# An antibody Fv against an Enterobacter TUDOR domain protein

The target was the hypervirulence associated protein TUDOR domain-containing protein of the Enterobacter cloacae complex.

Target sequence: MEFKKGDVVTWSSQAAGSWKTKTGVITEVWEYKKQTRYTVKVDPKEGSTAKPKFYYPRTSALQKVS

Starting Fv, numbered sequentially along each chain (H: heavy, L: light; target residues have no prefix): VH: QVQLQQSGAEVKKPGSSVKVSCKASGGTFDDYVVSWVRQAPGQGLEWMGGIEPALDITNYAQKFQGRVTITADESTSTAYMELSSLRSEDTAVYYCAQGETFDGFRYYWGKGTLVTVSS VL: SYVLTQPPSASGTPGQRVAISCSGSNSNLLYDDVHWYQQLPGAAPKLLIYSDDDRASGVPDRFSGSNSGTSASLAISRLQSEDEADYYCAAWHIRIFLWVFGGGTKVTVL

A model of the two together, with the target as the first chain:
């Protein structure tokens, strides 16, 4: 399964004892030790003053939304 | 919850090697990284390296490159850290810590393994 | 080459607010999430804060984190005697598969 810049993706992970689901846009595709990695930008919730966050989920964790 | 069981304390002579184990029980994340972190007496935390077992990816801190080997056995949920050419300054508590690959957060820590290097 | 810098110590009396800064040797704090660990005397480190400002399960709400993009901070409000511990900031630099710790801050409750 491959993704590209601009793809909207979602993934879920268990962090600190709770499940979290995130949706974001792939901004970069890169490689580390022969494994494809993705940079995913997640904008803050509407009305938040937080800055966008960047995540690096593995391909196997991602599902394309659009 | 995941619990990390580390092997027992060791006393070693300079020039020898030590291999510390870290067994996970109570569940394991599908995509995990096991890191090894040491702490010399009265000092801070020092990352030695880590392994992503599902992809067989390892990396080591430059300070330990050539002396440390980190491996994992997924069938037994056990990671290993071997440090060779031991010196007195390698006396420390060695922790394993486990968490998800891409978040970098280590939610589970072993209790540590004291390794004493003395002549 | 990556360094996270913390003050070596901080102190307060019970009920006060104590804040601990964490700054990077470059602008990598603008892109990396900072997390915080508490280490009680004789114990293994324990995750307090992840993703800059999220508390780990079971952590009291008097612990809070922030990241302004130029530095990260851990604040302990309503300081209690059991908060006397060492606190480490850390960052995961994914592109080089490197876990970086700050030097630690010893918090003393007077």
């Amino acid at each position: 399964m491959e993704f590209k810049k601009g793809d909207v993706v979602t993934w879920s992970s268990q962090a600190a004892g709770s499940w979290k689901t995130k949706t974001g846009v792939i901004t970069e595709v890169w490689e580390y030790k022969k494994q494809t990695r993705y940079t995913v930008k997640v904008d803050p919730k509407e009305g938040s003053t937080a800055k966008p966050k960047f995540y690096y989920p593995r391909t196997s964790a991602l599902q394309k939304v659009s | 919850q995941v619990q990390l069981q580390q092997s027992g304390a060791e006393v070693k002579k300079p020039g020898s090697s030590v291999k510390v184990s870290c067994k996970a029980s109570g569940g394991t994340f599908d995509d995990y990284v096991v890191s090894w972190v040491r702490q010399a007496p009265g000092q801070g935390l020092e990352w030695m390296g880590g392994i992503e077992p599902a992809l067989d990816i390892t990396n080591y801190a430059q300070k330990f490159q050539g002396r440390v080997t980190i491996t994992a056995d997924e069938s037994t949920s056990t990671a290993y850290m071997e440090l060779s050419s031991l010196r007195s300054e390698d006396t420390a508590v060695y922790y394993c810590a486990q968490g998800e690959t891409f978040d970098g957060f280590r939610y589970y820590w072993g209790k540590g393994t004291l390794v004493t290097v003395s002549s | 080459s990556y360094v996270l810098t913390q003050p070596p110590s901080a102190s307060g009396t019970p009920g006060q607010r104590v804040a601990i800064s964490c700054s990077g040797s470059n602008s990598n704090l603008l892109y990396d999430d900072v997390h915080w660990y508490q280490q009680l005397p004789g114990a293994a480190p324990k995750l307090l804060i992840y993703s800059d400002d999220d508390r780990a399960s079971g952590v009291p709400d008097r612990f809070s984190g922030s990241n302004s993009g130029t530095s990260a901070s851990l604040a302990i409000s309503r300081l209690q005697s059991e908060d006397e511990a060492d606190y480490y900031c850390a960052a995961w630099h994914i592109r080089i598969f490197l876990w970086v710790f700050g030097g630690g801050t010893k918090v003393t409750v007077l």

Every structure and binding outcome here came from computation rather than experiment.

## The CDR3 and CDR1 loops

Design 1 combined H:Y107I in CDR-H3 with L:I94G and L:I96N in CDR-L3. H:Y107 had rested on A16, L:I94 lay against W30 and Y56, and L:I96 grazed Y32. Grafting these edits onto the starting design left its predicted grip about unchanged, so the start remained the current lead. H:I107 met A15, while both light-chain positions gave up contact. New salt bridges to K22 and K53 may have compensated.

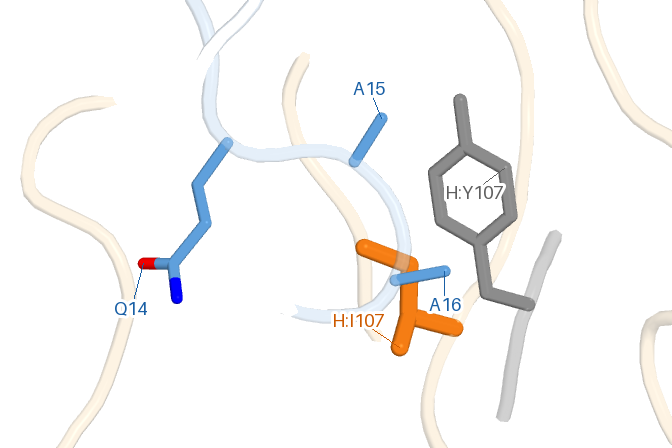
H:Y107I beside Q14, A15 and A16, with the old side chain gray, the new one orange and target residues blue. These views use one predicted model apiece and draw its polar contacts as dashes; a bond that most other predictions lack is treated as absent in the text.

Design 2 made the CDR1 edits H:D30G and L:D32K. The first aspartate had no stable contact, and the second brushed Y56. Carrying both, the binder was predicted to bind worse than the current lead. No reliable pose emerged, but losing two acids and adding a lysine plausibly suited this basic surface poorly.

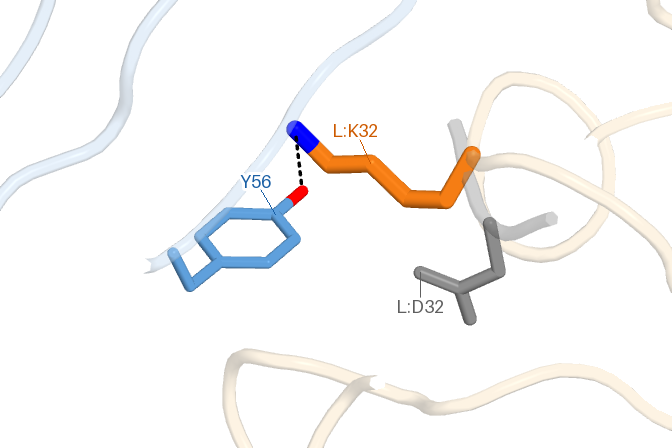
L:D32K near Y56.

## CDR-H2 and its surroundings

Design 3 paired H:E52W with H:T58Q. H:E52 had formed salt bridges with R37 and R58, and H:T58 made a backbone hydrogen bond to K33. Applied to the current lead, the pair disfavored predicted binding. The complex could not be modelled with confidence. Tryptophan cannot neutralize arginines, which offered one likely explanation.

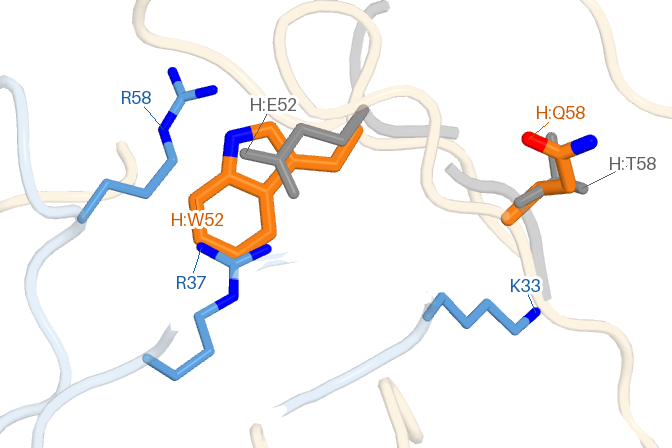
H:E52W and H:T58Q laid onto the earlier pose, with K33, R37 and R58.

Design 4 introduced H:E52D, H:A54Y and, in CDR-H3, H:F102I. H:E52 had bridged the arginines, H:A54 lacked a lasting contact, and H:F102 leaned on Y56. This variant showed reduced computed binding, again with an uncertain pose. Aspartate keeps the charge but may have fallen short of the arginines, although either companion edit could have been responsible.

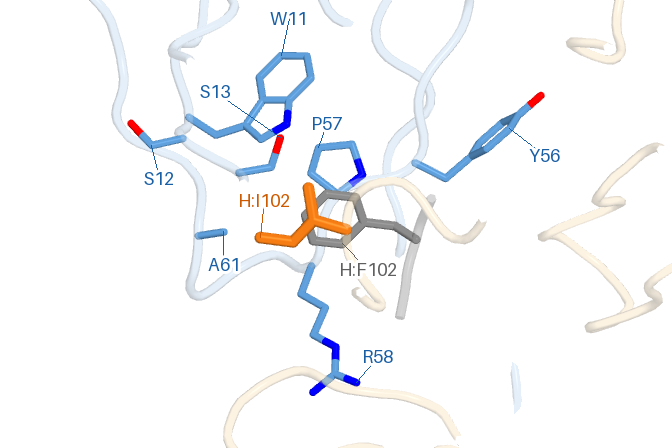
H:F102I near W11, S13, Y56 and P57.

Design 5 made H:L55Y and H:T101S. The leucine had lain against Q35 and R58, while the CDR-H3 threonine skimmed R37 and R58. Grafting these on improved the predicted grip, and this became the current lead. H:Y55 kept both neighbors, H:S101 made a backbone hydrogen bond to R37, and CDR-L1 gained contacts with K51, K53 and F54. An aromatic ring can stack against arginine, which may have helped.

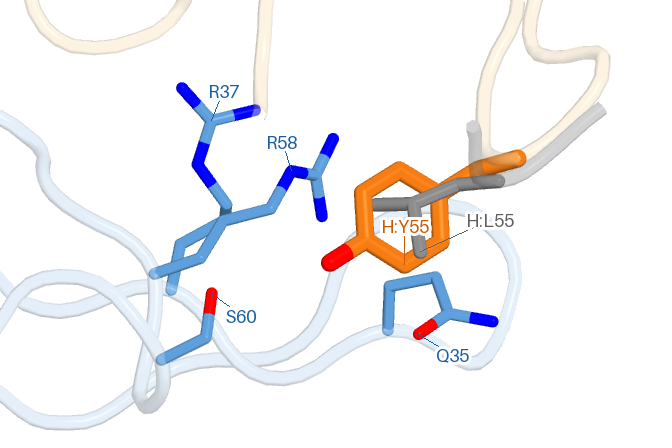
H:L55Y beside Q35, R37 and R58.

Design 6 combined H:T58E, L:L29W and L:F97S. H:T58 had bonded to K33, L:L29 in CDR-L1 grazed K51, and L:F97 in CDR-L3 sat against W30 and Y32. Carrying these, the binder was predicted to bind far worse than the current lead. H:E58 kept the backbone bond, and L:W29 found no stable partner. L:S97 hydrogen-bonded to Y32, probably a poor exchange for covering aromatic rings.

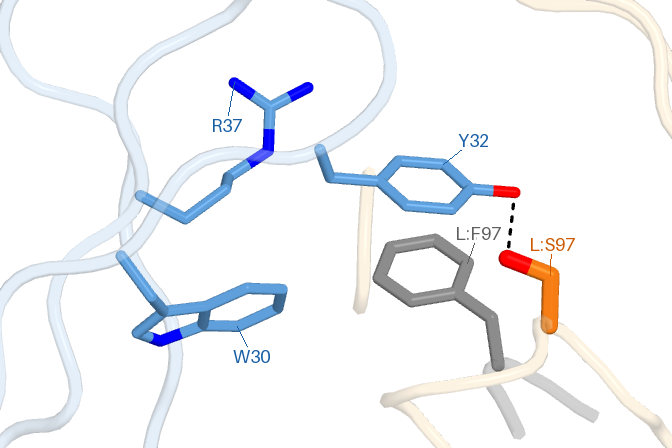
L:F97S near W30 and Y32.

Design 7 paired H:Y55E with the framework edit L:Y50F. These tyrosines had contacted Q35 and R58, and A16, respectively. Applied to the current lead, the edits strongly disfavored predicted binding and left no trustworthy pose. Despite the nearby arginine, H:55 may have needed the nonpolar surface of leucine or tyrosine more than charge. The lost L:Y50 hydroxyl could also have mattered.

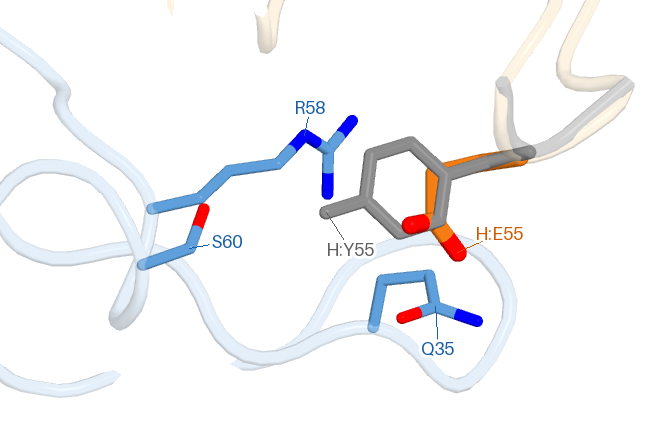
H:Y55E laid onto the earlier pose, with Q35, R58 and S60.

## The light chain and the rim of the interface

Design 8 made L:S51G and L:I94S. L:S51 in CDR-L2 had lain against K53 and made a backbone hydrogen bond to it, while L:I94 covered W30 and Y56. The variant showed reduced computed binding. Glycine kept only the bond, serine touched only Y56, and L:D33 lost its K53 and F54 contacts. Thinner packing along this stretch was a plausible cause.

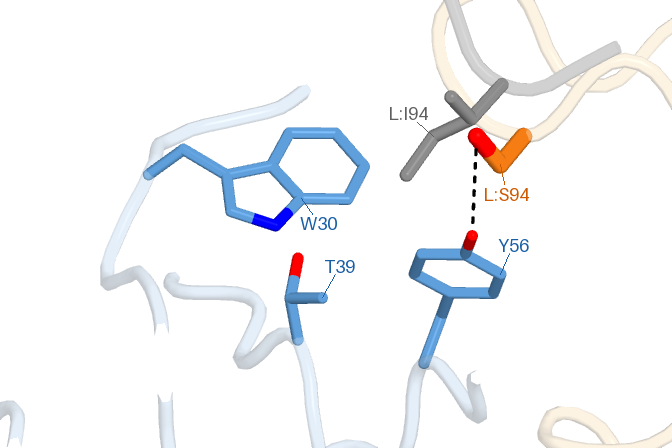
L:I94S near W30 and Y56.

Design 9 combined L:L30E and L:D33N in CDR-L1 with L:I94A. L:L30 had touched K51. L:D33 formed a salt bridge with K51, touched K53 and bonded to the F54 backbone, and L:I94 met W30 and Y56. Grafting these on improved the predicted grip, making this the current lead. L:E30 made a backbone hydrogen bond to K51, L:N33 kept the F54 bond, and L:A94 still reached both rings. A methyl group apparently sufficed there, though the contacts did not single out the helpful edit.

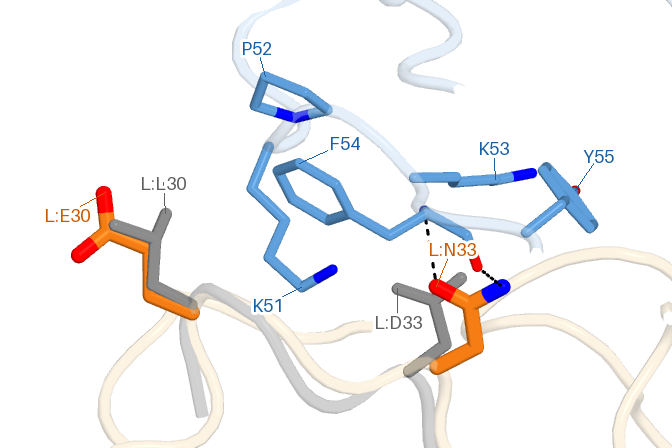
L:D33N and L:L30E along K51, K53 and F54.

Design 10 paired H:Y107F with L:S51D. The tyrosine had covered A15, A16 and G17, and the serine contacted K53 and Y55. Carrying both, the binder was predicted to bind like the current lead, which was retained. H:F107 lost its hold, while L:D51 preserved the serine's contacts. As in design 1, H:Y107 seemed dispensable.

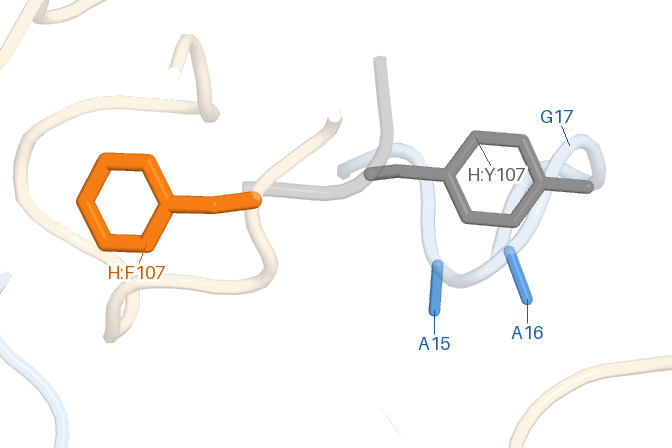
H:Y107F beside A15, A16 and G17.

Design 11 made H:N59L and L:Y50W. The CDR-H2 asparagine had brushed Y32 and K33, and the tyrosine rested on A16. Applied to the current lead, the pair disfavored predicted binding. H:L59 settled against Y32 and L:W50 against A15, but the backbone bond between L:S57 and A16 disappeared. The larger ring may have displaced this target loop.

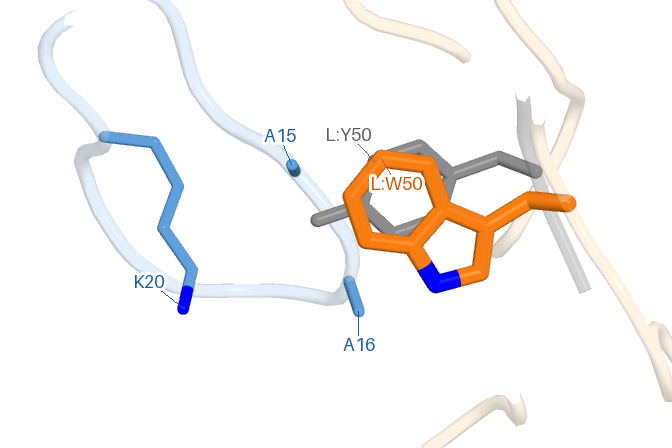
L:Y50W near A15, A16 and K20.

## CDR-H3 and the neighboring light-chain loops

Design 12 combined H:E100D and H:F102V. The glutamate had lain against S13 and A15, and the phenylalanine against W11, S13, Y56 and P57. The variant showed essentially unchanged computed binding and was not kept. H:D100 only grazed S13, while H:V102 touched W11, Y55 and P57 and formed a backbone-to-backbone hydrogen bond with Y56. Loss and gain may have cancelled.

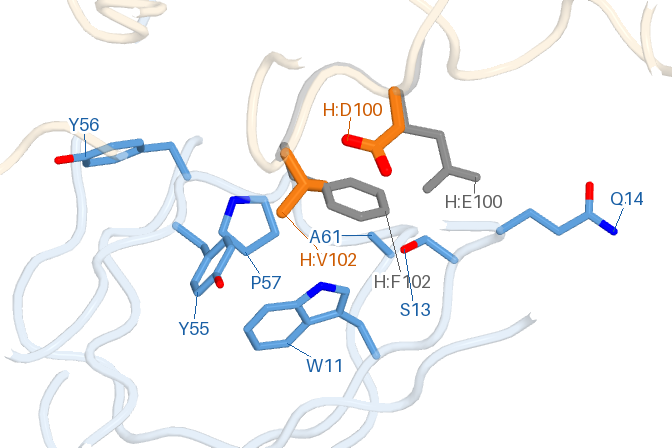
H:F102V and H:E100D near W11, S13, Y56 and P57.

Design 13 made H:D103L and H:Y108T. The aspartate had hydrogen-bonded to S13, and the tyrosine skimmed Q14. Grafting these on greatly loosened the predicted grip. H:L103 scarcely reached S13, H:T108 had no stable contact, and H:F105 left A16. Leucine cannot replace a carboxylate's hydrogen bond, and either edit might have reshaped CDR-H3.

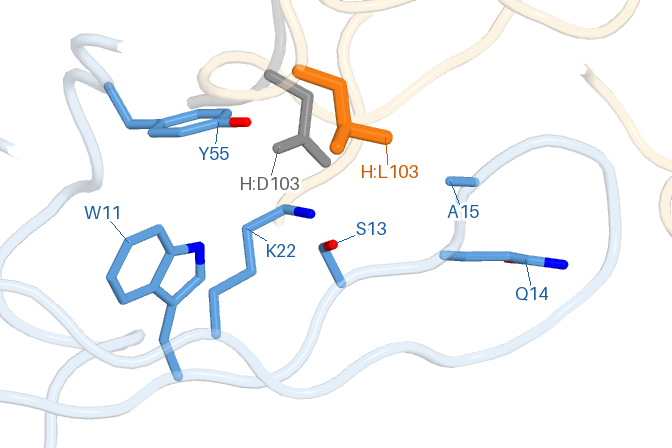
H:D103L near S13, Q14 and K22.

Design 14 paired L:S51D with L:D53E in CDR-L2. The serine had contacted K53 and Y55, and the aspartate formed a salt bridge with K53. Carrying both, the binder was predicted to bind like the current lead, which stayed in place. L:D51 touched both residues and L:E53 kept the bridge, but L:D54 lost its own bridge to K53. That lysine probably had enough acidic partners already.

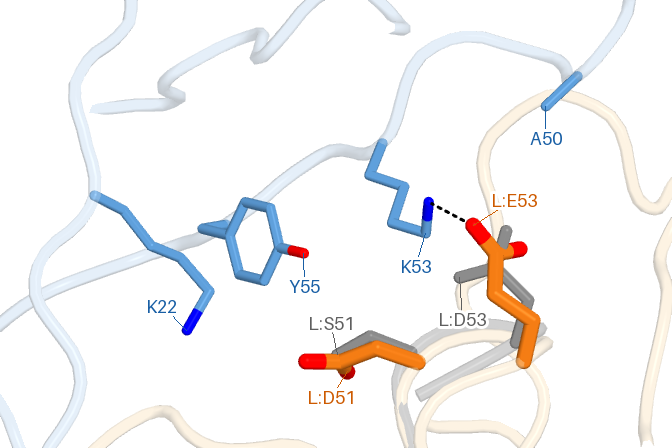
L:S51D and L:D53E near K53 and Y55.

Design 15 combined H:S101V and H:F102V. By then the serine had no stable contact, while the phenylalanine met W11, S13, Y56 and P57. Applied to the current lead, the pair favored predicted binding and was carried forward. H:V101 brushed R37, Y56 and R58, H:V102 again bonded to the Y56 backbone, and H:Y55 gained a hydrogen bond to R58. The valines may have let the backbones pair. Since H:F102V was also in design 12, either H:V101 helped here or H:D100 had masked a gain there.

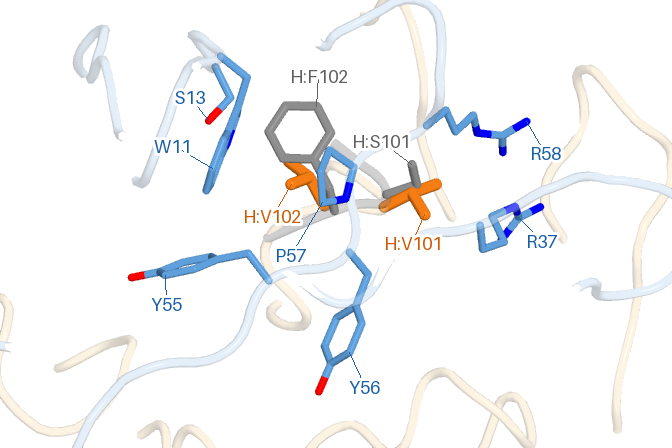
H:F102V and H:S101V near W11, R37, Y56, P57 and R58.

Design 16 made L:W92Y and L:R95K in CDR-L3. The tryptophan had rested on Y56, and the arginine formed a salt bridge with E28 and lay against W30. The variant showed reduced computed binding. L:K95 kept both interactions, but L:Y92 lost Y56, as did the H:V102 backbone bond. The larger ring may have held Y56 in position.

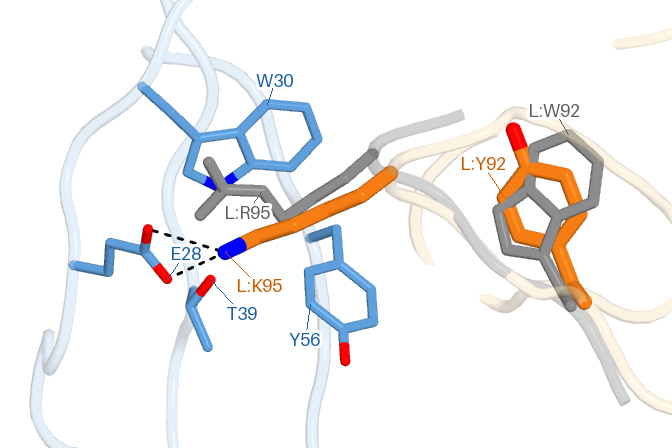
L:R95K and L:W92Y near E28, W30 and Y56.

## The whole interface

Design 15 was the best overall, with a confidently modelled interface and far better predicted binding than the start. It carried H:L55Y, H:S101V (originally threonine), H:F102V, L:L30E, L:D33N and L:I94A.

Final sequence: VH: QVQLQQSGAEVKKPGSSVKVSCKASGGTFDDYVVSWVRQAPGQGLEWMGGIEPAYDITNYAQKFQGRVTITADESTSTAYMELSSLRSEDTAVYYCAQGEVVDGFRYYWGKGTLVTVSS VL: SYVLTQPPSASGTPGQRVAISCSGSNSNLEYDNVHWYQQLPGAAPKLLIYSDDDRASGVPDRFSGSNSGTSASLAISRLQSEDEADYYCAAWHARIFLWVFGGGTKVTVL

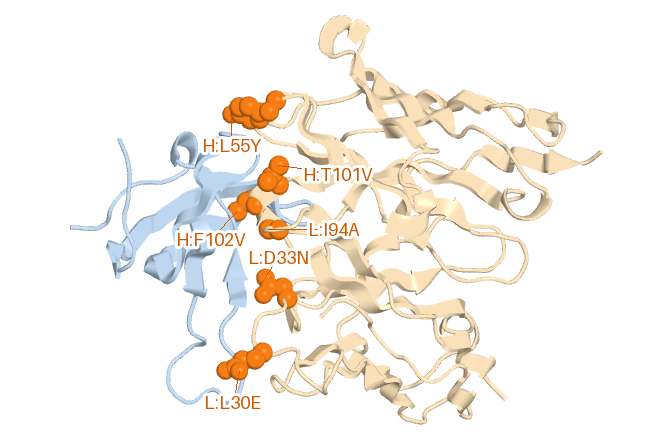
The final complex, with the target pale blue, the binder pale orange and the changed side chains as orange spheres.

The predictions favored acids facing the target's basic residues: H:D31 and H:E52 at the arginines, and L:D52 to L:D54 at K51 and K53. They also favored aromatic rings at H:55 against R58, L:92 against Y56, L:97 against Y32 and L:50 against A15 and A16. Compact nonpolar residues suited H:101, H:102 and L:94, alongside hydrogen bonds to the backbone of F54 and Y56 and a basic L:95 facing E28.

Predicted binding fell in designs that replaced H:E52 or L:Y50, put lysine at L:32, acid at H:55 or leucine at H:103, or shrank L:W92 or L:F97. Because edits always came in groups, these cautions remained inferences about individual positions.